The starting design was a helical minibinder of 75 residues that rested its third and fourth helices, and the loop between them, against a PRC-barrel domain-containing protein from Streptomyces. Every structure and binding outcome described here was computed rather than measured.

Target sequence: MLFTQAKGRNVIALTTAESLATVTGIAIAPAPARIAAVRVKTRGPGTQVTWNDVHSFGPDAVTVRTPDTIQGDQDTTAPTDKHHDPIGKRLLTETGQNLGSLDDIDFDETTGHIKRLIMAGQDIPGERLLGAGTYAIAVAAP

Starting design: SNLEQAISDTKDLINENVENGVLSEKERKALMDQLEAAKKSKASLVRFFTRLLSKIDVPEKLEGTVKFILDVFMQ

Backbone model:
């Protein structure tokens, strides 16, 4: 599924049936290329859900088991804050070539694995992902 | 020279990321040794620097410095 089509989806806790948050962004990680966290907007201090705490990523809602699965950025050591959201970031190859900006991510909503990095000029296979820093996404040569 | 300045700025980025806790002291040492080895060509400097960018935090105020470094190493 394309991540940008999921922006604004409700995040619902199964134990309370309560809408806790809306999806605002993501963080990604390499090896394997995957969604590391779903970024959210809440009324409180919570900012993200780690992928392993996502119960389901459904077409109408994202579900988590309990409200306490939603964490603040300070509750993790992983690079999952808003400055690591890959959407809109420049892609650089290992030779410094700028491939343009990332428009979207096509991922498997069951596993969180990244199938493709969606670009205006070309799509990049997810397995080429080397990392996503605050300045740029690095990808391997084809 | 611009090359000497770009290498110095790269070291500053590494050191800042150690101070901020993004990189460990062990990682600082390994990255400094890799940078020294990468100086043998601009192609190896570019490969080093693009991989470094995938590991570190770059504040918005330093994005111009990163662009300068990339431009110099890619010449």

On the binder's third helix, Val46 lay against target Thr95, while Thr50 and Arg51 met target Glu94, the former hydrogen bonding to its backbone and the latter forming a salt bridge. Binder Ser54 sat on target Gly131. In the binder's loop, Asp57 hydrogen bonded to target His84, and the backbone of Val58 to target Thr134. Binder Leu53, Val58, Glu63 and Val66 gathered around target Tyr135, and Met74, late in the fourth helix, covered target Gly96. Each step made one replacement in the running best, initially this design, and was carried forward only if predicted affinity increased.

The first step, R47M in the third helix, left predicted affinity essentially unchanged. The arginine had only grazed target Glu94, whereas methionine settled against it. The closer contact brought no evident advantage, and the binder kept Arg47.

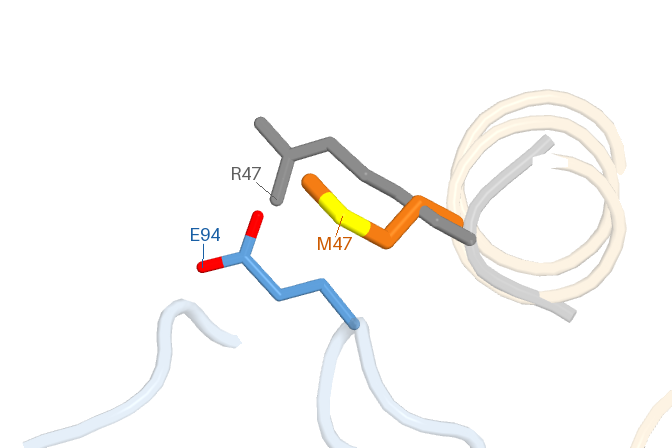
R47M beside target Glu94, with the old side chain in gray, the new one in orange and the target in blue. Here and below, any dashes link polar atoms that lie close in one sampled model; the discussion ignores those that don't recur across predictions.

M74L, near the end of the fourth helix, made no appreciable difference to predicted affinity. Methionine had rested on target Gly96, and the shorter leucine merely brushed Thr95 and Gly96, while elsewhere binder Arg51 gained a contact with target Leu130. The running best retained methionine.

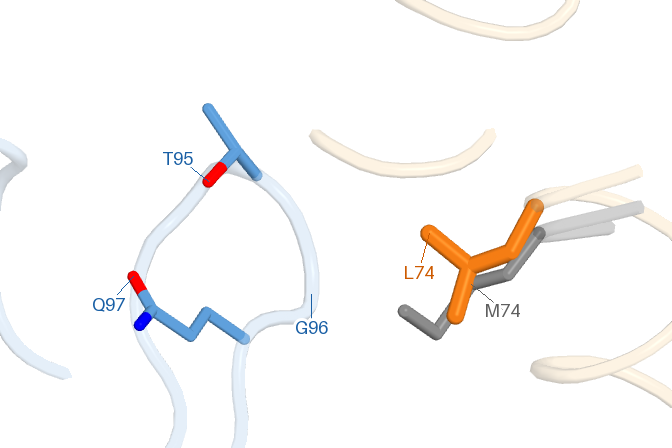
M74L with target Thr95, Gly96 and Gln97.

With E63M, in the fourth helix, predicted affinity decreased sharply. Glutamate had lain against target Tyr135, but the methionine variant could not be placed reliably on the target. Methionine often suits an aromatic neighbor, so the loss suggested a role for the carboxylate, although there were no dependable new contacts to confirm it.

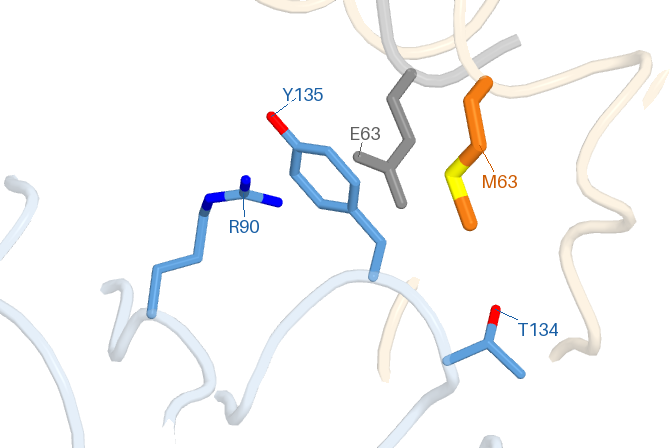
E63M with target Arg90, Thr134 and Tyr135.

V46L, in the third helix, decreased predicted affinity. Valine had contacted target Thr95, and leucine reached Gly96 as well. Touching more of this target loop was evidently not enough, perhaps because the compact, beta-branched valine fitted it more comfortably.

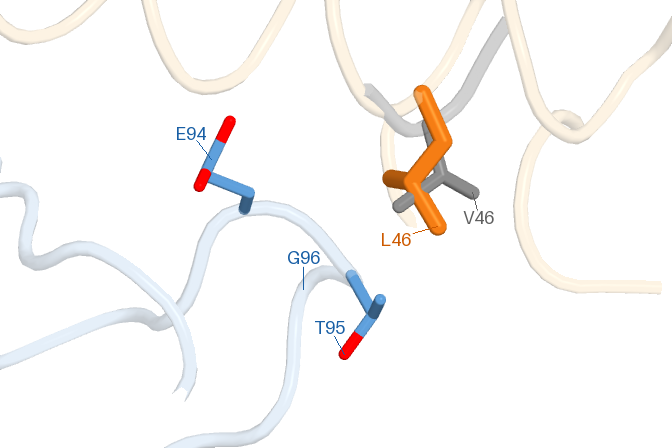
V46L beside target Glu94, Thr95 and Gly96.

The replacement I56T, in the loop after the third helix, brought a large decrease in predicted affinity. Isoleucine had made only glancing contact with target Gly133 and Thr134, yet with threonine no trustworthy binding arrangement emerged. Such light contacts did not explain the loss. Possibly the larger hydrophobic side chain had helped hold the binder's own loop in shape.

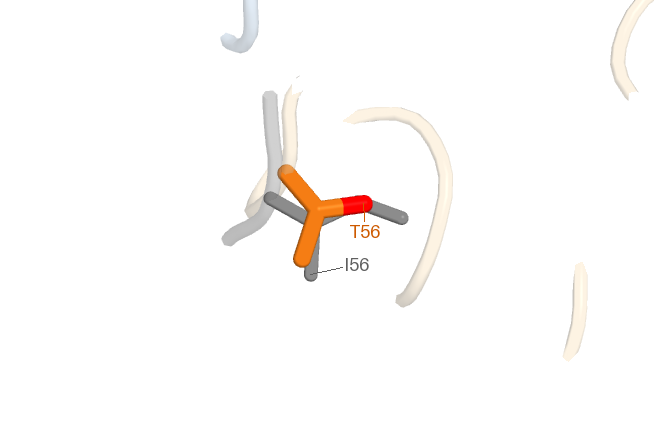
I56T, with the variant superimposed on the earlier design's pose.

E16L, in the first helix, increased predicted affinity and became part of the running best. Neither glutamate nor leucine had any persistent contact with the target, so the interface offered no explanation. Leucine favors helices and might have improved the binder's internal packing, but that remained an inference.

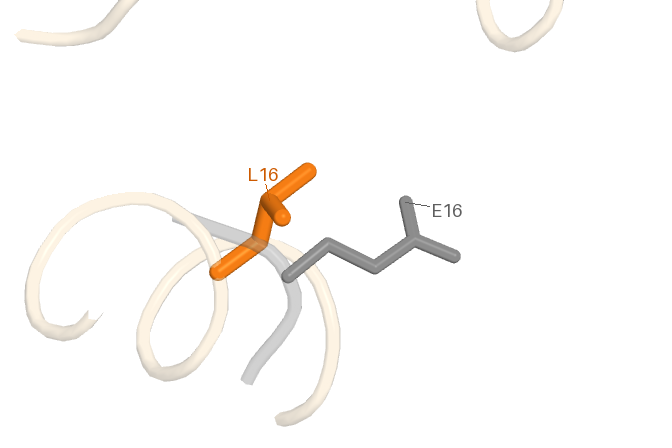
E16L, with no target residue near enough to be drawn.

After S54G, in the third helix, predicted affinity increased. Serine had rested on target Gly131 and shared a backbone hydrogen bond with Ala132. Glycine gave up the Gly131 contact but bonded, main chain to main chain, with target Ala132 and Gly133, and binder Arg47 gained a similar bond with target Glu94. Trimming the side chain probably let the helix settle closer to the target strand. Gly54 was carried forward alongside Leu16.

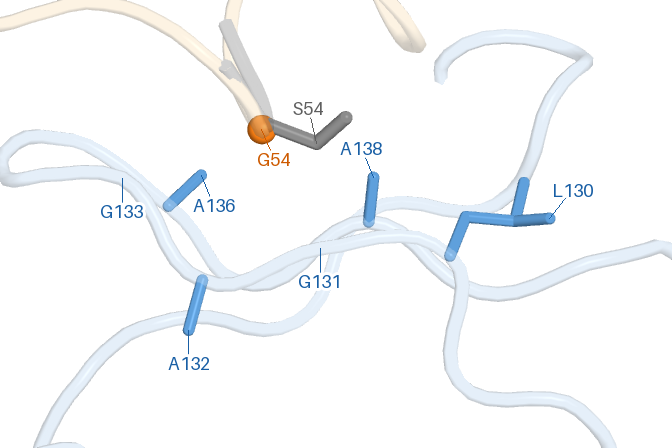
S54G with target Leu130, Gly131, Ala132, Gly133, Ala136 and Ala138.

V46K decreased predicted affinity steeply. Where valine had simply leaned on target Thr95, lysine hydrogen bonded to its backbone and touched both Thr95 and Gly96, but the backbone bond between binder Arg47 and target Glu94 disappeared. Accommodating a long, charged side chain may have disturbed the seating of the third helix, at a cost the new bond could not repay.

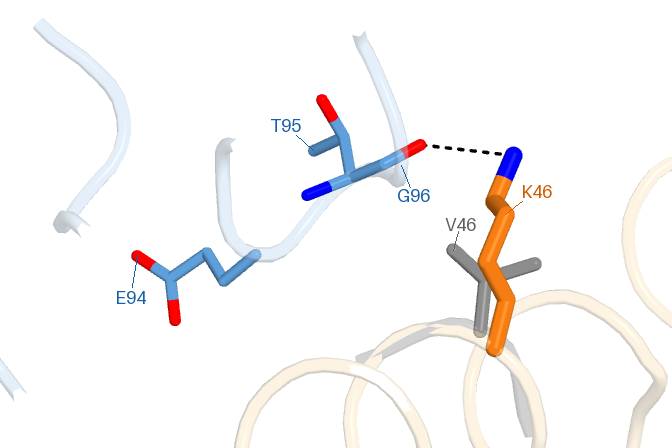
V46K near target Glu94, Thr95 and Gly96.

When L70W was made in the fourth helix, predicted affinity decreased. Leucine had scarcely reached target Leu92 and Tyr135, while tryptophan pressed against Leu92 and Gly96. Binder Thr50 also gained contacts with target Thr93 and Ala138, including a hydrogen bond to the Thr93 backbone, but binder Arg47 lost its backbone bond to target Glu94. The bulky indole seemed to have shifted the interface into a less favorable fit despite the added contacts.

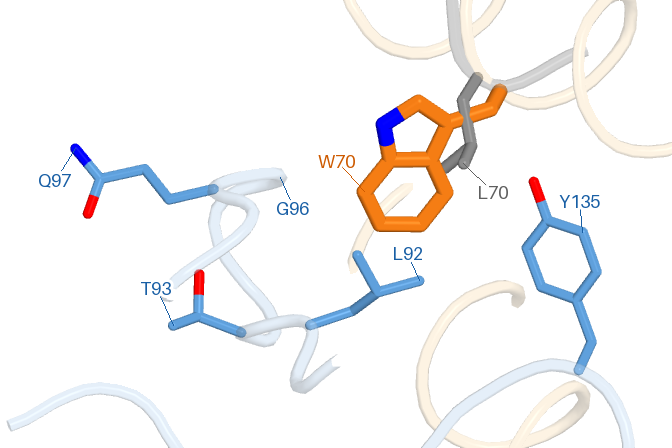
L70W among target Leu92, Thr93, Gly96, Gln97 and Tyr135.

G54A held predicted affinity about level. Alanine kept glycine's backbone bond to target Ala132, lost the one to Gly133, and nestled against Gly131 and Ala138. A methyl group was therefore tolerated, which suggested that serine's drawback had been its hydroxyl, through either bulk or polarity. Glycine stayed in the running best.

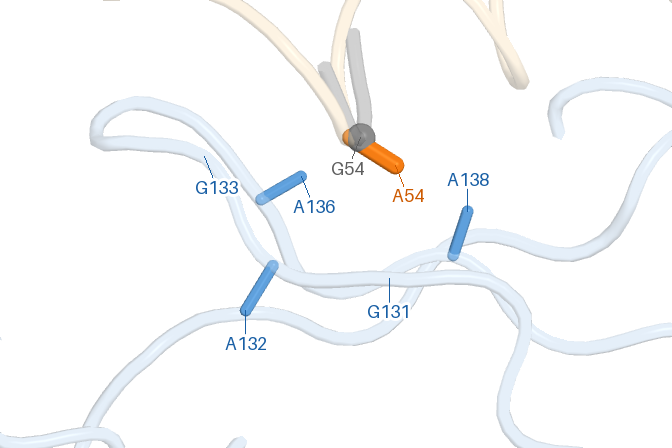
G54A with target Gly131, Ala132, Gly133, Ala136 and Ala138.

T50E, in the third helix, caused a large decrease in predicted affinity. In the running best, threonine lay against target Glu94, and with glutamate the complex could not be modelled with confidence. A longer, negatively charged side chain would plausibly have been repelled by that acidic neighbor, and would have been costly to bury away from water.

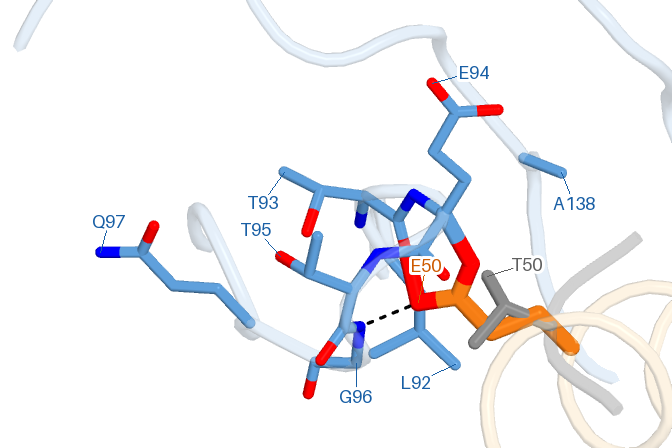
T50E with target Leu92 through Gln97 and Ala138.

Following E63R, predicted affinity decreased. Arginine preserved glutamate's contact with target Tyr135 and added a hydrogen bond to the backbone of Thr134, but it also brought a positive charge close to target Arg90. Repulsion may have contributed, though it could not explain why neutral methionine had also fared so badly. Together, the two replacements suggested that the carboxylate itself was useful near this basic part of the target.

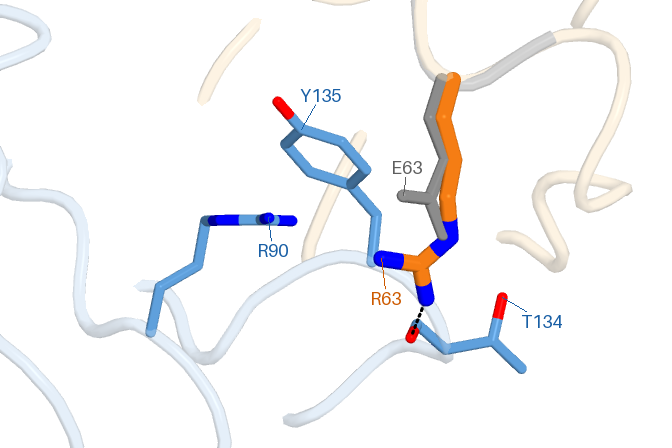
E63R beside target Arg90, Thr134 and Tyr135.

L53W, in the third helix, decreased predicted affinity greatly. Leucine had been one of the side chains cradling target Tyr135, and the tryptophan variant found no convincing position on the target. The likeliest reading was that a large, rigid ring system did not fit the space that leucine occupied beside the tyrosine.

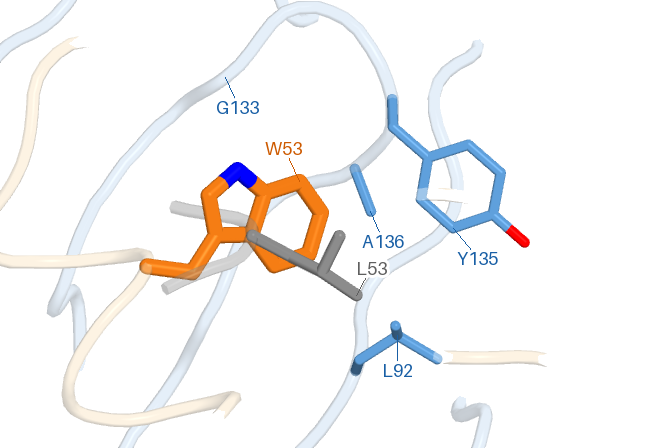
L53W with target Leu92, Gly133, Tyr135 and Ala136.

The step V46N gave a decrease in predicted affinity. Asparagine maintained valine's contact with target Thr95 and hydrogen bonded to its backbone, while the backbone bond from binder Arg47 to target Glu94 was lost, much as with lysine. Since hydrophobic, charged and neutral polar replacements had all fallen short, valine's short, branched shape appeared to matter beyond its hydrophobicity.

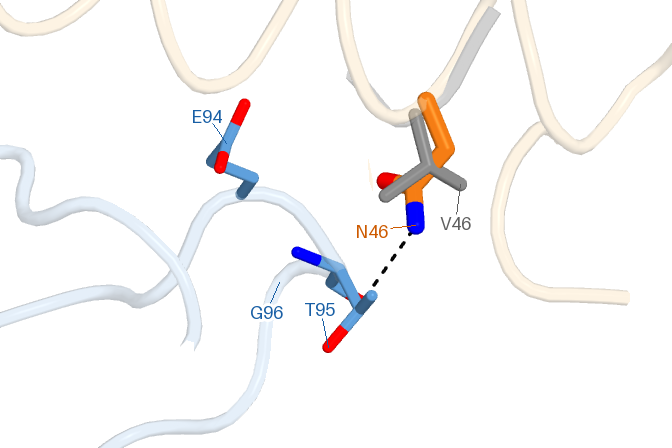
V46N alongside target Glu94, Thr95 and Gly96.

With R51S, in the third helix, predicted affinity decreased. Arginine had formed a salt bridge with target Glu94 and lain against Leu130, whereas serine made no lasting contact with the target. The position presumably needed arginine's reach and positive charge to engage that carboxylate.

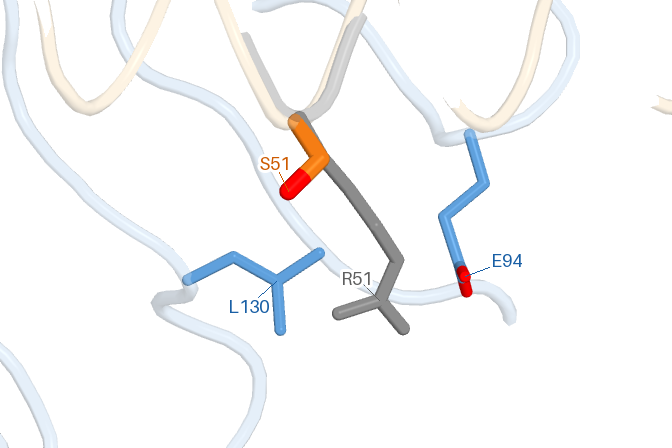
R51S with target Glu94 and Leu130.

T50V increased predicted affinity and was carried forward. Threonine had rested on target Glu94 alone, but valine fitted against Leu92, Thr93, Glu94 and Ala138. The two side chains are nearly the same shape, with a methyl in valine where threonine has a hydroxyl. The gain therefore probably came from presenting a nonpolar surface to the patch around target Leu92 and Ala138, a reading consistent with the poor showing of glutamate here.

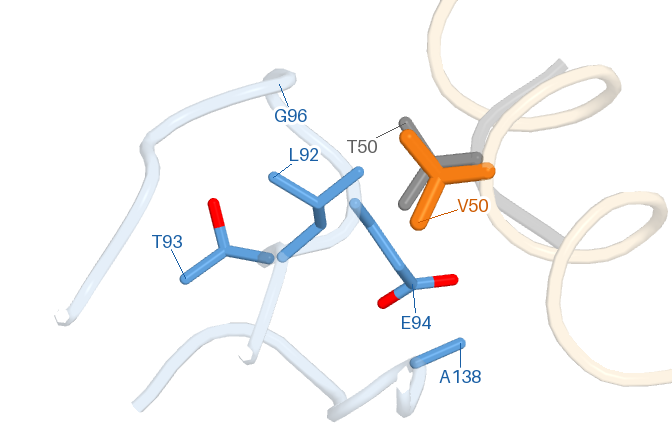
T50V among target Leu92, Thr93, Glu94, Gly96 and Ala138.

D57T, in the binder's loop, left predicted affinity much as it had been. Aspartate had hydrogen bonded to target His84 and touched Thr134, and threonine kept only the Thr134 contact. The bond to histidine thus seemed dispensable, although the running best retained aspartate.

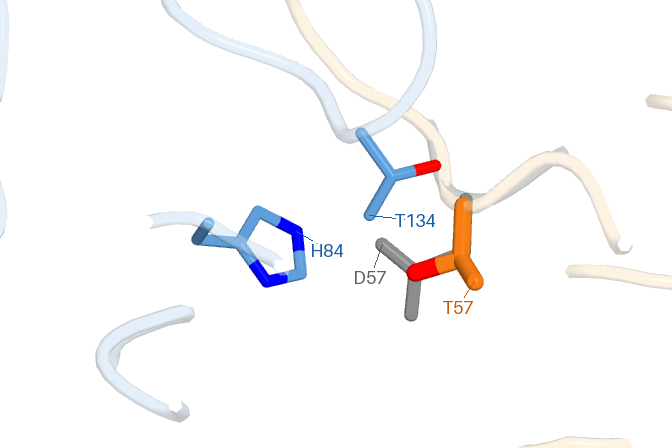
D57T beside target His84 and Thr134.

After M74K, predicted affinity stayed about the same. Like methionine, lysine lay over target Gly96, and it added a hydrogen bond to that residue's backbone. A bond near the rim of an interface competes with water and may have been worth little. With leucine also tolerated, the position looked permissive, and methionine remained.

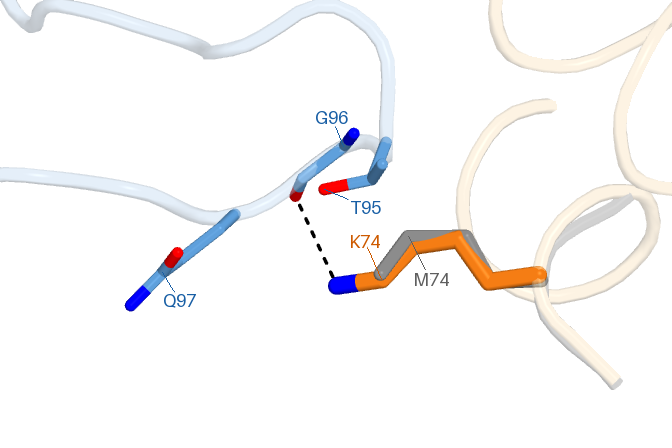
M74K with target Thr95, Gly96 and Gln97.

The best design overall combined E16L, S54G and T50V. Its predicted affinity showed a large increase over the start, and its interface was modelled with confidence.

Final design: SNLEQAISDTKDLINLNVENGVLSEKERKALMDQLEAAKKSKASLVRFFVRLLGKIDVPEKLEGTVKFILDVFMQ

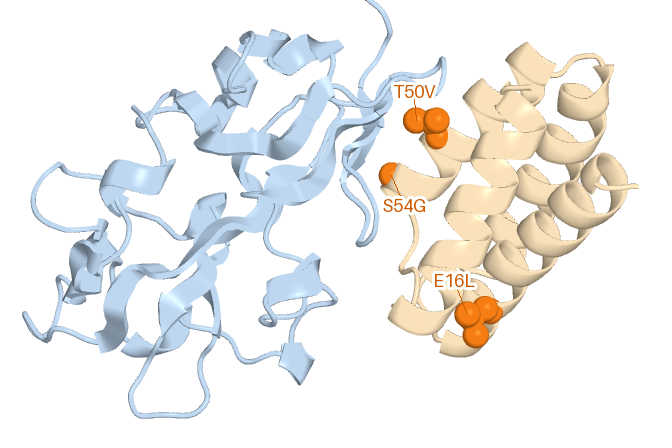
The whole final complex, with the target in pale blue, the binder in pale orange and the side chains changed by E16L, S54G and T50V as orange spheres.

Against this target, the predictions favored a closely seated third helix. That meant a compact valine at binder position 46 against target Thr95, another at 50 against target Leu92, Thr93, Glu94 and Ala138, and arginine at 51 to pair with target Glu94. Binder position 54 did best with glycine or alanine, its backbone bonding to target Ala132. Around target Tyr135, the favored binder kept Leu53 and the acidic Glu63, together with Val58 and Val66, which were never varied. Isoleucine at binder position 56 and leucine at 16 were also preferred, for reasons their target contacts did not reveal, while positions 47, 57 and 74 accepted the replacements tried.

The predictions disfavored longer or polar side chains at binder position 46, glutamate at 50, serine at 51 or 54, threonine at 56, loss of the carboxylate at 63, and tryptophan at 53 or 70. Extra contacts alone were a poor guide, and every variant that lost the backbone bond between binder Arg47 and target Glu94 decreased in predicted affinity. On the whole, the models favored small, nonpolar side chains where the two backbones met, with suitably matched charges on either side.